# Shaping a nanobody against a BrnT family toxin

The target is a bacterial BrnT family toxin: MYFEWDEKKNKTNIKKHGISFEEACQIFTDPHLLLIPDPCDSEERWNAIGFVETILFVVYTERNDGTLRIISARKANKEEINGYKNNDFRRN

The starting binder is a 116-residue nanobody: QLQLVESGGGLVQAGGSMRLSCAASGSSIRGVMGWHRQAPGKQRELVAAIAVQGTYYDDSVKGRFTISRDNTKNTVYLQMNSLKVEDTAVYYCARGYFVYGEYDYWGQGTQVTVSS

Folding the sequences together gives this model.
Amino acid sequence: MYFEWDEKKNKTNIKKHGISFEEACQIFTDPHLLLIPDPCDSEERWNAIGFVETILFVVYTERNDGTLRIISARKANKEEINGYKNNDFRRN
Amino acid sequence: QLQLVESGGGLVQAGGSMRLSCAASGSSIRGVMGWHRQAPGKQRELVAAIAVQGTYYDDSVKGRFTISRDNTKNTVYLQMNSLKVEDTAVYYCARGYFVYGEYDYWGQGTQVTVSS
């Protein structure tokens, strides 16, 4: 599994969110990862919600060769955490 | 929008091999993709899944079945080797959000029959 990113965006992400892309990549070892298409204009982007030491929300793209490009990373909000925690259970 | 069409099923003798294909249109297979099967009178069960973080297999098929995908062809595959009569089922391709969660989009299925 290979990762890439724009290092300028990584530094901005650390400043804004306190999360490095190096740290964010670790969620891709989570077998319970939640994968959602990003609602932007392209199906190219995906949202991964996963756990490292806390639950993170990571925006990424997958290259055709399987390389993952990290776009942004932050801590998940309450709704995203609930979605992640409830993946094995029906809400009703 | 997303459509999934399975193919490659049929009749095979026990010990044989078969490859199933799942062609997707209208959306990407880069999410969580799974093969499920349902034998007559049984509950539908996850057989194999592929996601960005890895591949996952039911214990009954480990070492015999291999899931793969080709993102450029928007197609998911299930290679089935050392087939057993117990593998007889309708096999469904599906997309979901979690490997072991509920899958939202389903194909029509393809019949696999393993004769002794």
């Amino acid at each position: 599994m290979y990762f890439e990113w724009d290092e300028k965006k990584n530094k901005t992400n650390i400043k804004k969110h306190g999360i490095s892309f190096e740290e964010a990549c670790q969620i891709f070892t989570d077998p319970h990862l939640l994968l959602i298409p990003d609602p932007c204009d392209s199906e190219e982007r995906w949202n991964a919600i996963g756990f490292v030491e806390t639950i993170l929300f990571v925006v990424y793209t997958e290259r055709n060769d399987g390389t993952l490009r990290i776009i942004s990373a932050r801590k998940a909000n309450k709704e995203e955490i609930n979605g992640y925690k409830n993946n094995d259970f029906r809400r009703n | 929008q997303l459509q999934l069409v399975e193919s490659g099923g049929g009749l095979v003798q026990a010990g044989g091999s078969m490859r199933l294909s799942c062609a997707a249109s209208g959306s990407s297979i880069r999410g969580v993709m799974g093969w499920h099967r349902q034998a007559p009178g049984k509950q539908r069960e996850l057989v194999a899944a592929i996601a960005v973080q890895g591949t996952y297999y039911d214990d009954s098929v480990k070492g015999r079945f291999t899931i793969s995908r080709d993102n450029t062809k928007n197609t998911v595959y299930l290679q089935m080797n050392s087939l057993k009569v117990e593998d007889t089922a309708v096999y469904y391709c599906a997309r979901g959000y979690f490997v072991y969660g509920e899958y939202d989009y389903w194909g029509q299925g393809t019949q696999v029959t393993v004769s002794s």

The site combines hydrophobic target residues, including Phe28, Leu35, Ile36 and Trp46, with a polar patch at Glu62 and Asn64. The nanobody meets it with three binding loops, CDR1 to CDR3, and part of its framework. Numbering runs sequentially along each chain and follows no antibody scheme.

All structures and binding outcomes here are computed predictions, not measurements. Each round mutates the baseline, the best binder so far.

## Round 1: Gln53Glu

The binder's Gln53, in CDR2, rests against target Phe28 and Leu33 and hydrogen-bonds to the backbone of Asp30. Does Gln53Glu retain, exceed or fall short of the baseline's binding?

It is predicted to fall far short, with no reliable placement on the target. Glutamate has a similar shape but cannot donate a hydrogen bond, and its charge probably sits poorly beside hydrophobic residues.

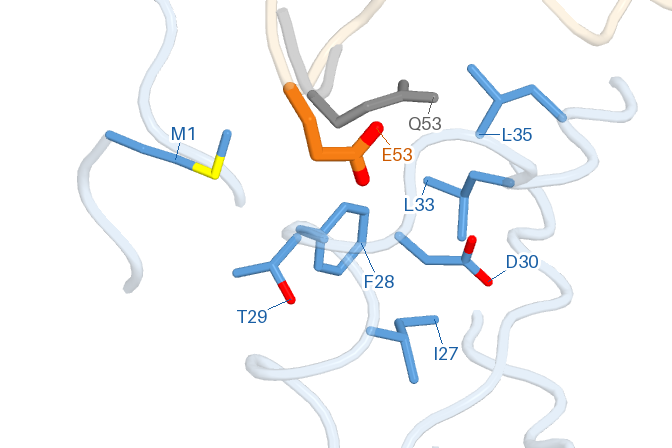
Gln53Glu overlaid on the earlier pose, with the old side chain gray, the new one orange and target residues, including Phe28, Asp30 and Leu33, blue. Dashes in these pictures mark polar contacts in a single prediction; a bond that most other predictions lack is treated as absent in the text.

## Round 2: Arg95Gln

Arg95, in CDR3, only grazes target Pro37 and Trp46. Is Arg95Gln better, worse or the same for binding?

It is predicted to be much worse, and the docking becomes uncertain. Such light contacts do not explain the loss, though arginine may support the loop's shape.

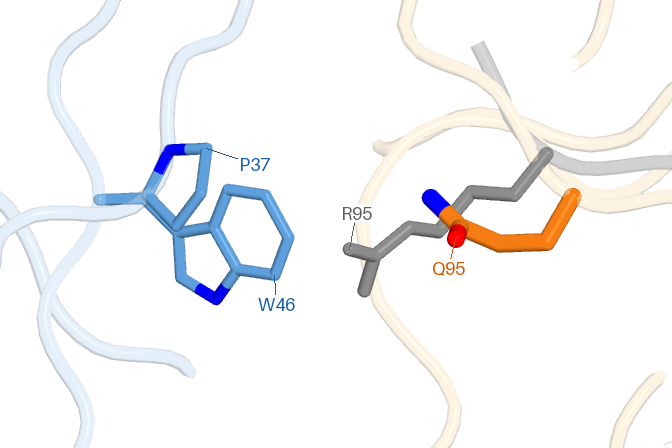
Arg95Gln beside target Pro37 and Trp46.

## Round 3: Arg30Gly and Arg95Asn

Arg30, in CDR1, lies against target Trp46 and Glu62 and hydrogen-bonds to Asn64 and the Glu62 backbone. Binder Arg95 brushes target Pro37 and Trp46. Do Arg30Gly and Arg95Asn together give the target a stronger partner?

No, the prediction is a far weaker one, without a convincing complex. Losing Arg30's contacts is a plausible cause, but the two effects cannot be separated.

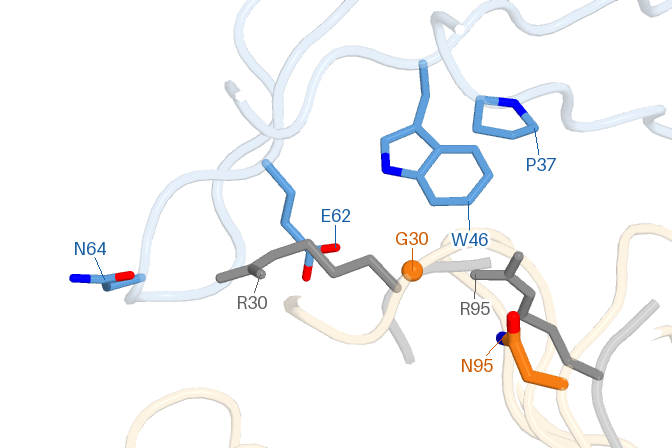
Arg30Gly and Arg95Asn with target Pro37, Trp46, Glu62 and Asn64.

## Round 4: Arg30His

The binder's Arg30 spans target Trp46, Glu62 and Asn64. Could Arg30His give a tighter hold?

No, the modelled hold is looser, and the binder's position is unclear. Histidine is shorter and mostly neutral, so it probably lacks arginine's reach and its attraction to this acidic area.

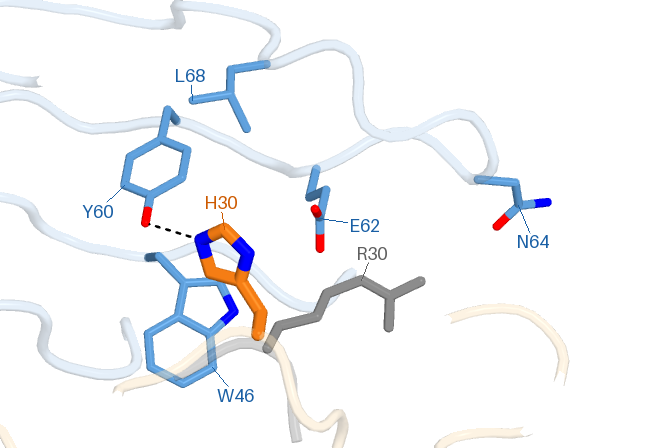
Arg30His near target Trp46, Glu62 and Asn64.

## Round 5: Gln53Ile

Binder Gln53 touches two hydrophobic target residues, Phe28 and Leu33, while bonding to the Asp30 backbone. Does Gln53Ile leave binding unchanged?

No, predicted binding drops sharply, and no dependable arrangement emerges. Both isoleucine and glutamate lack glutamine's amide, which suggests that its hydrogen bond matters in this baseline.

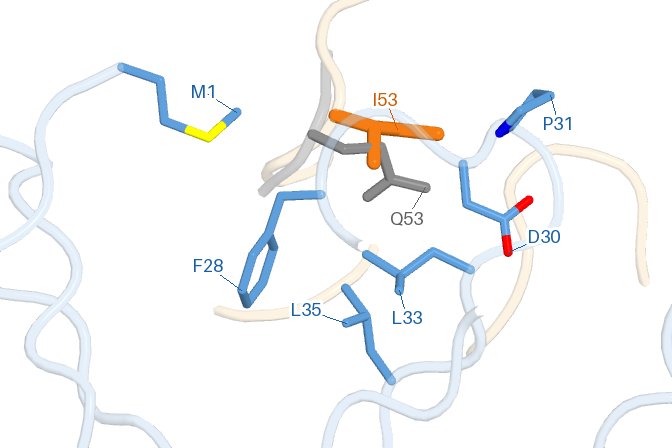
Gln53Ile among target Phe28, Asp30 and Leu33.

## Round 6: Ser28Phe

Ser28, in CDR1, hydrogen-bonds through its backbone to target Glu43. Does Ser28Phe match, surpass or trail the baseline?

Its computed binding trails far behind, with no trustworthy fit. A backbone bond needs no particular side chain, so the bulky ring may instead crowd the site or distort the loop.

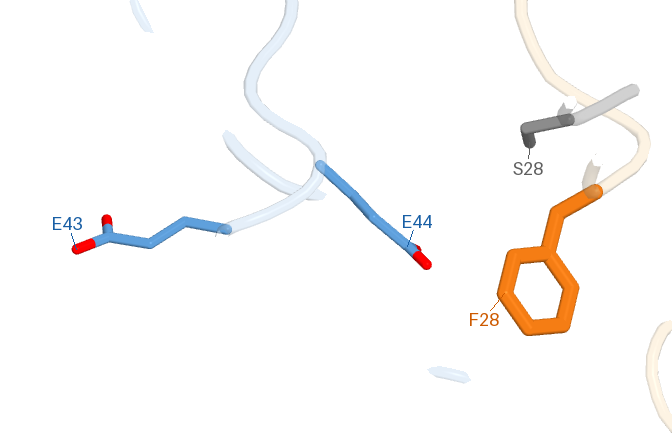
Ser28Phe beside target Glu43 and Glu44.

## Round 7: Phe98Val

Phe98, in CDR3, sits against target Leu33, Leu34, Tyr84 and Asn87. Is Phe98Val better, worse or the same for binding?

It is predicted to be better and becomes the baseline. Valine touches target His32 and Asn87, while binder Ser28 loses its bond to target Glu43. The smaller side chain may let CDR3 settle more comfortably, a reminder that touching more residues does not guarantee a better fit.

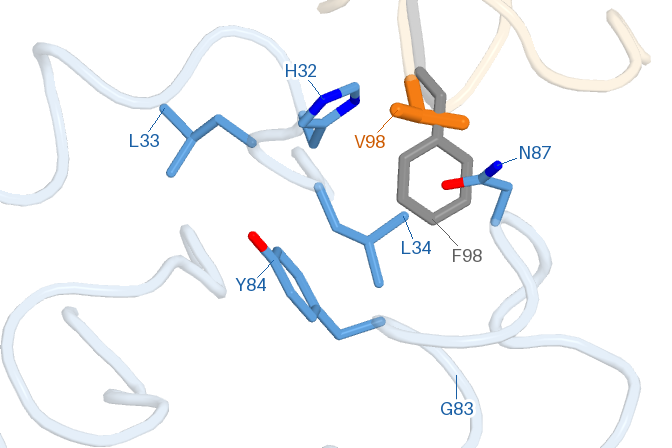
Phe98Val with target His32, Leu33, Leu34, Tyr84 and Asn87.

## Round 8: Tyr97Glu

Tyr97, in CDR3, forms a backbone-to-backbone hydrogen bond with target Leu35 and now leans on Ile36, Pro37 and Phe89. Does Tyr97Glu make a stronger partner?

No, it is expected to make a weaker one. The backbone bond survives but the side-chain packing disappears, although binder Tyr100 picks up target Phe89. A carboxylate is probably a poor substitute for a ring on this nonpolar surface.

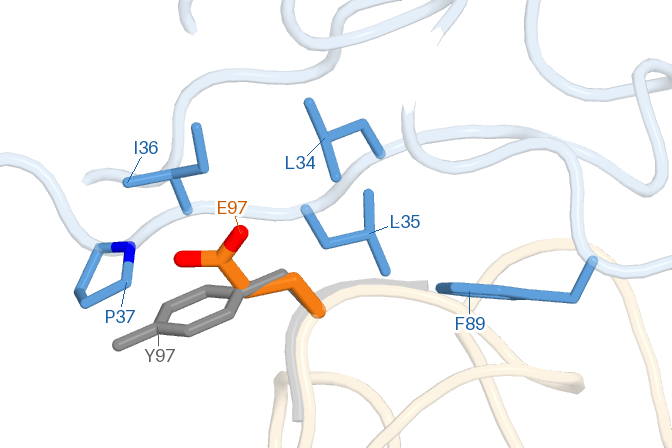
Tyr97Glu near target Leu35, Ile36, Pro37 and Phe89.

## Round 9: Arg30Gln

Binder Arg30 still engages target Trp46, Glu62 and Asn64. Could Arg30Gln tighten the hold?

No, the predicted hold is far looser, with no clear binding geometry. Glutamine can form hydrogen bonds, so polarity alone seems insufficient without arginine's length and flat, charged tip.

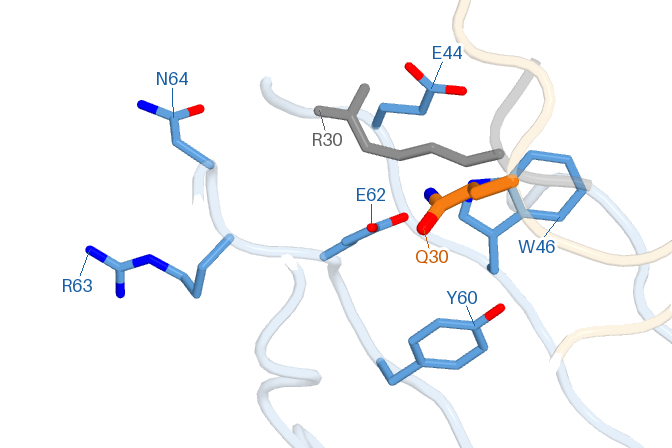
Arg30Gln with target Glu44, Trp46, Glu62 and Asn64.

## Round 10: Tyr97Ile

The ring of binder Tyr97 covers target Ile36, Pro37 and Phe89. Does Tyr97Ile leave binding unchanged?

No, computed binding falls steeply, and the complex is poorly defined. Hydrophobicity is apparently not enough, perhaps because a short, branched side chain cannot span the patch.

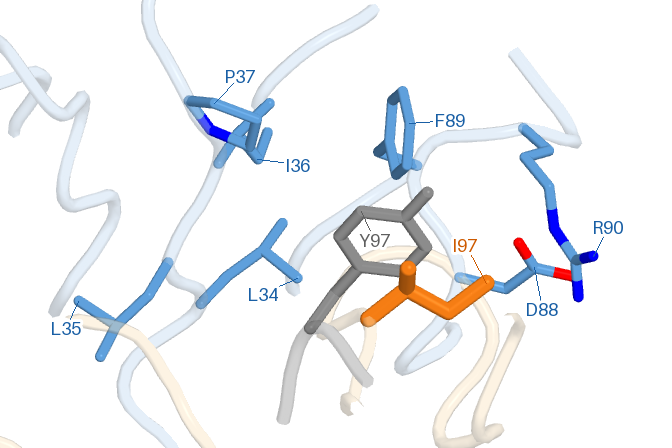
Tyr97Ile overlaid on the earlier pose, near target Ile36, Pro37 and Phe89.

## Round 11: Arg30Thr and Tyr97Leu

Binder Arg30 contacts target Trp46, Glu62 and Asn64, while binder Tyr97 meets target Leu35, Ile36, Pro37 and Phe89. With Arg30Thr and Tyr97Leu, does the nanobody retain, exceed or fall short of the baseline's binding?

It falls well short in the prediction and finds no credible placement. Both sets of contacts may suffer, but this round cannot apportion the large loss.

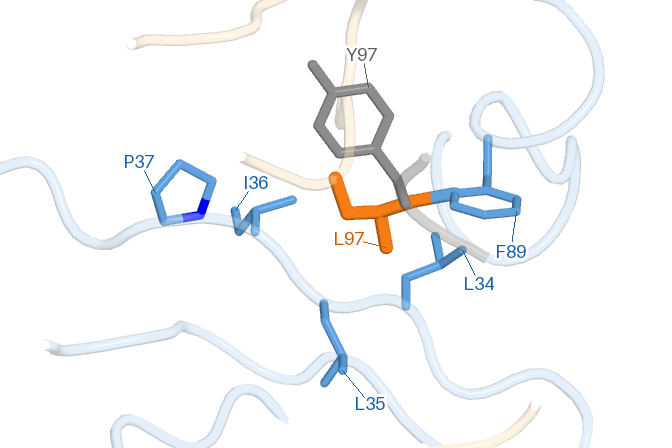
Tyr97Leu, one of the paired mutations, beside target Leu35, Ile36, Pro37 and Phe89.

## Round 12: Tyr97Thr

Besides packing through its ring, binder Tyr97 pairs with the backbone of a target strand at Leu35, and threonine is common in strands. Is Tyr97Thr better, worse or the same?

Modelled binding is far worse, leaving the new contacts uncertain. Any liking for strand geometry seems unable to compensate for the missing ring.

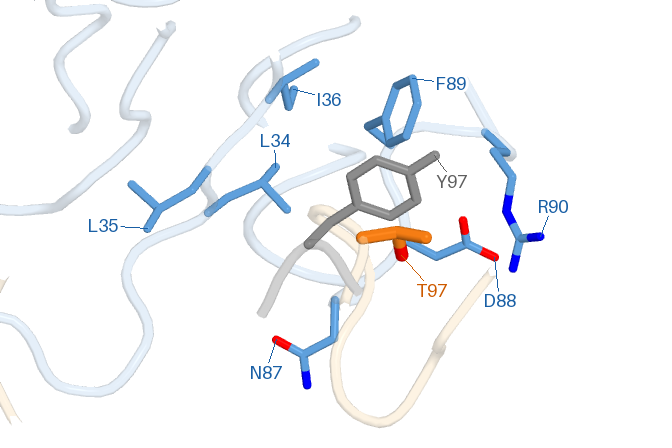
Tyr97Thr overlaid on the earlier pose, near target Leu35, Ile36 and Phe89.

## Round 13: Gly31Phe

Gly31, in CDR1, makes only glancing contact with target Leu35 and Trp46. Does Gly31Phe offer the target a stronger partner?

No, a much weaker one is predicted, with no settled orientation. There may be no room for a ring, or the loop may need a backbone shape that glycine permits.

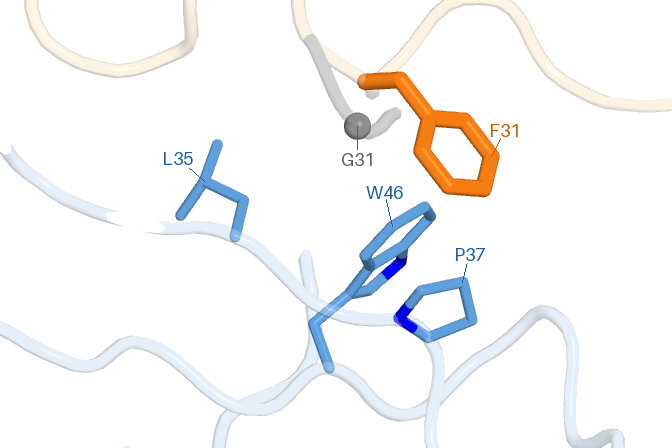
Gly31Phe among target Leu35, Pro37 and Trp46.

## Round 14: Tyr97Leu

Binder Tyr97 rests on target Ile36, Pro37 and Phe89. Could Tyr97Leu alone give a tighter hold?

No, the computed hold is much looser, and the docking is unreliable even with binder Arg30 intact. Every replacement tried removes the aromatic ring, pointing to its importance, though the contacts do not explain why glutamate costs least.

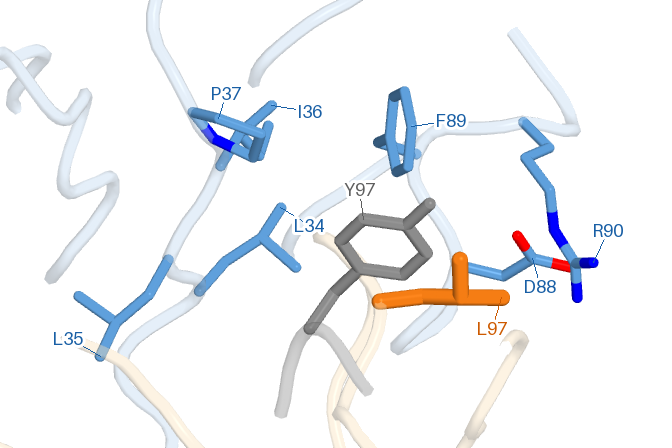
Tyr97Leu overlaid on the earlier pose, near target Ile36, Pro37 and Phe89.

## Round 15: Gly54Ile

Gly54, in CDR2, has no consistent contact with the target. Does Gly54Ile leave binding unchanged?

No, predicted binding goes up, and the mutation joins Phe98Val in the baseline. Isoleucine reaches target Thr29, probably filling unused space. Binder Asn71 gains a hydrogen bond to the target's Arg63 backbone and contact with Asn64, while binder Tyr97 gains target Leu34. Binder Gln53 gives up its earlier contacts, so they appear dispensable in this new setting.

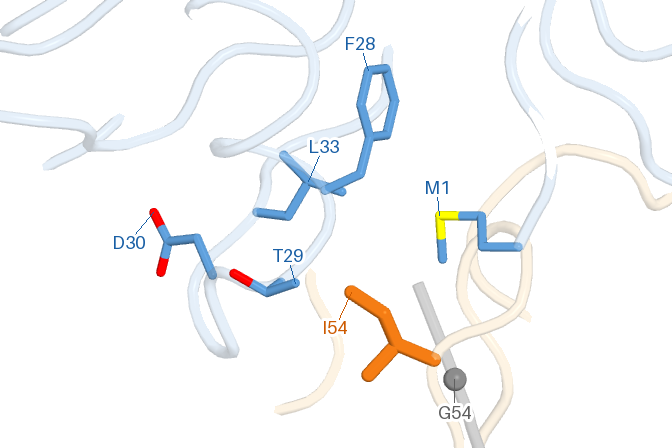
Gly54Ile near target Phe28, Thr29 and Asp30.

## Round 16: Val98Gly and Tyr100His

In CDR3, Val98 touches target His32 and Asn87, and Tyr100 rests on target Pro31. Do Val98Gly and Tyr100His together match, surpass or trail the baseline?

They surpass it in predicted binding, and both are kept. Gly98 merely skims target Leu33, Leu34 and Asn87, and binder His100 brushes that same asparagine. Binder Tyr97 trades target Leu34 for Phe89, while binder Glu102 comes near the like-charged target Asp88. Less bulk may help the loop settle, but neither mutation can be credited alone.

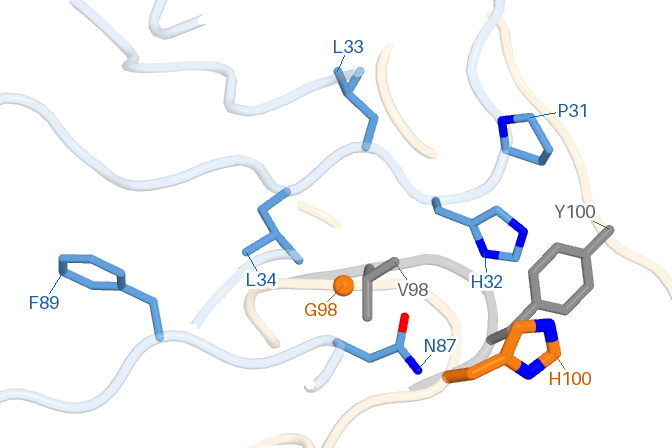
Val98Gly and Tyr100His with target Pro31, His32, Asn87 and Phe89.

## The best design

The top-ranked sequence is: QLQLVESGGGLVQAGGSMRLSCAASGSSIRGVMGWHRQAPGKQRELVAAIAVQITYYDDSVKGRFTISRDNTKNTVYLQMNSLKVEDTAVYYCARGYGVHGEYDYWGQGTQVTVSS

It differs from the start by Gly54Ile, Phe98Gly and Tyr100His. Its predicted binding is far better, and its interface is modelled with confidence.

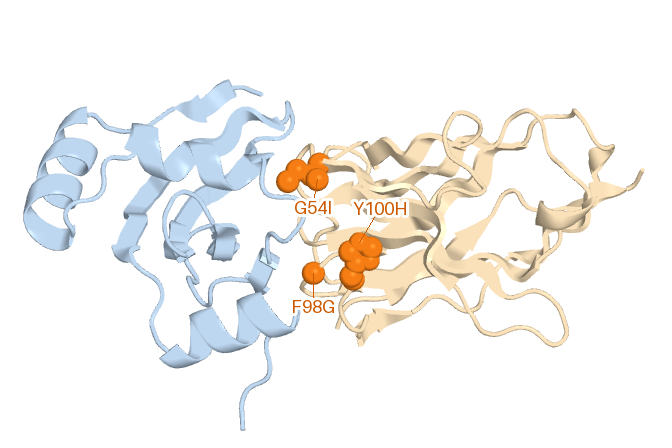
The whole final complex, with the target pale blue, the binder pale orange and side chains that differ from the start as orange spheres.

## What this target wants

The predictions favor a long, positive arginine at binder position 30, which in the best design lies on target Trp46, bonds to Glu62 and Asn64, and forms a salt bridge with Glu44. They also favor aromatic tyrosine at binder position 97, pairing with the target's Leu35 backbone and covering Ile36 and Phe89.

In CDR2, hydrophobic Ile54 suits the target stretch from Phe28 to Pro31. Other modelled contacts go untested by mutation. Binder Val32 and Val52 meet hydrophobic surface, framework Arg69 and Asn71 engage target Glu62, and binder Glu102 and Asp104 form salt bridges with target Arg90.

Elsewhere on the binder, the predictions favor a small residue at 98, with glycine tested only alongside His100, and keeping Arg95 and Gln53, the latter tested only before Gly54Ile. They argue against bulky rings at 28 and 31, shortening Arg30 and removing the ring at 97.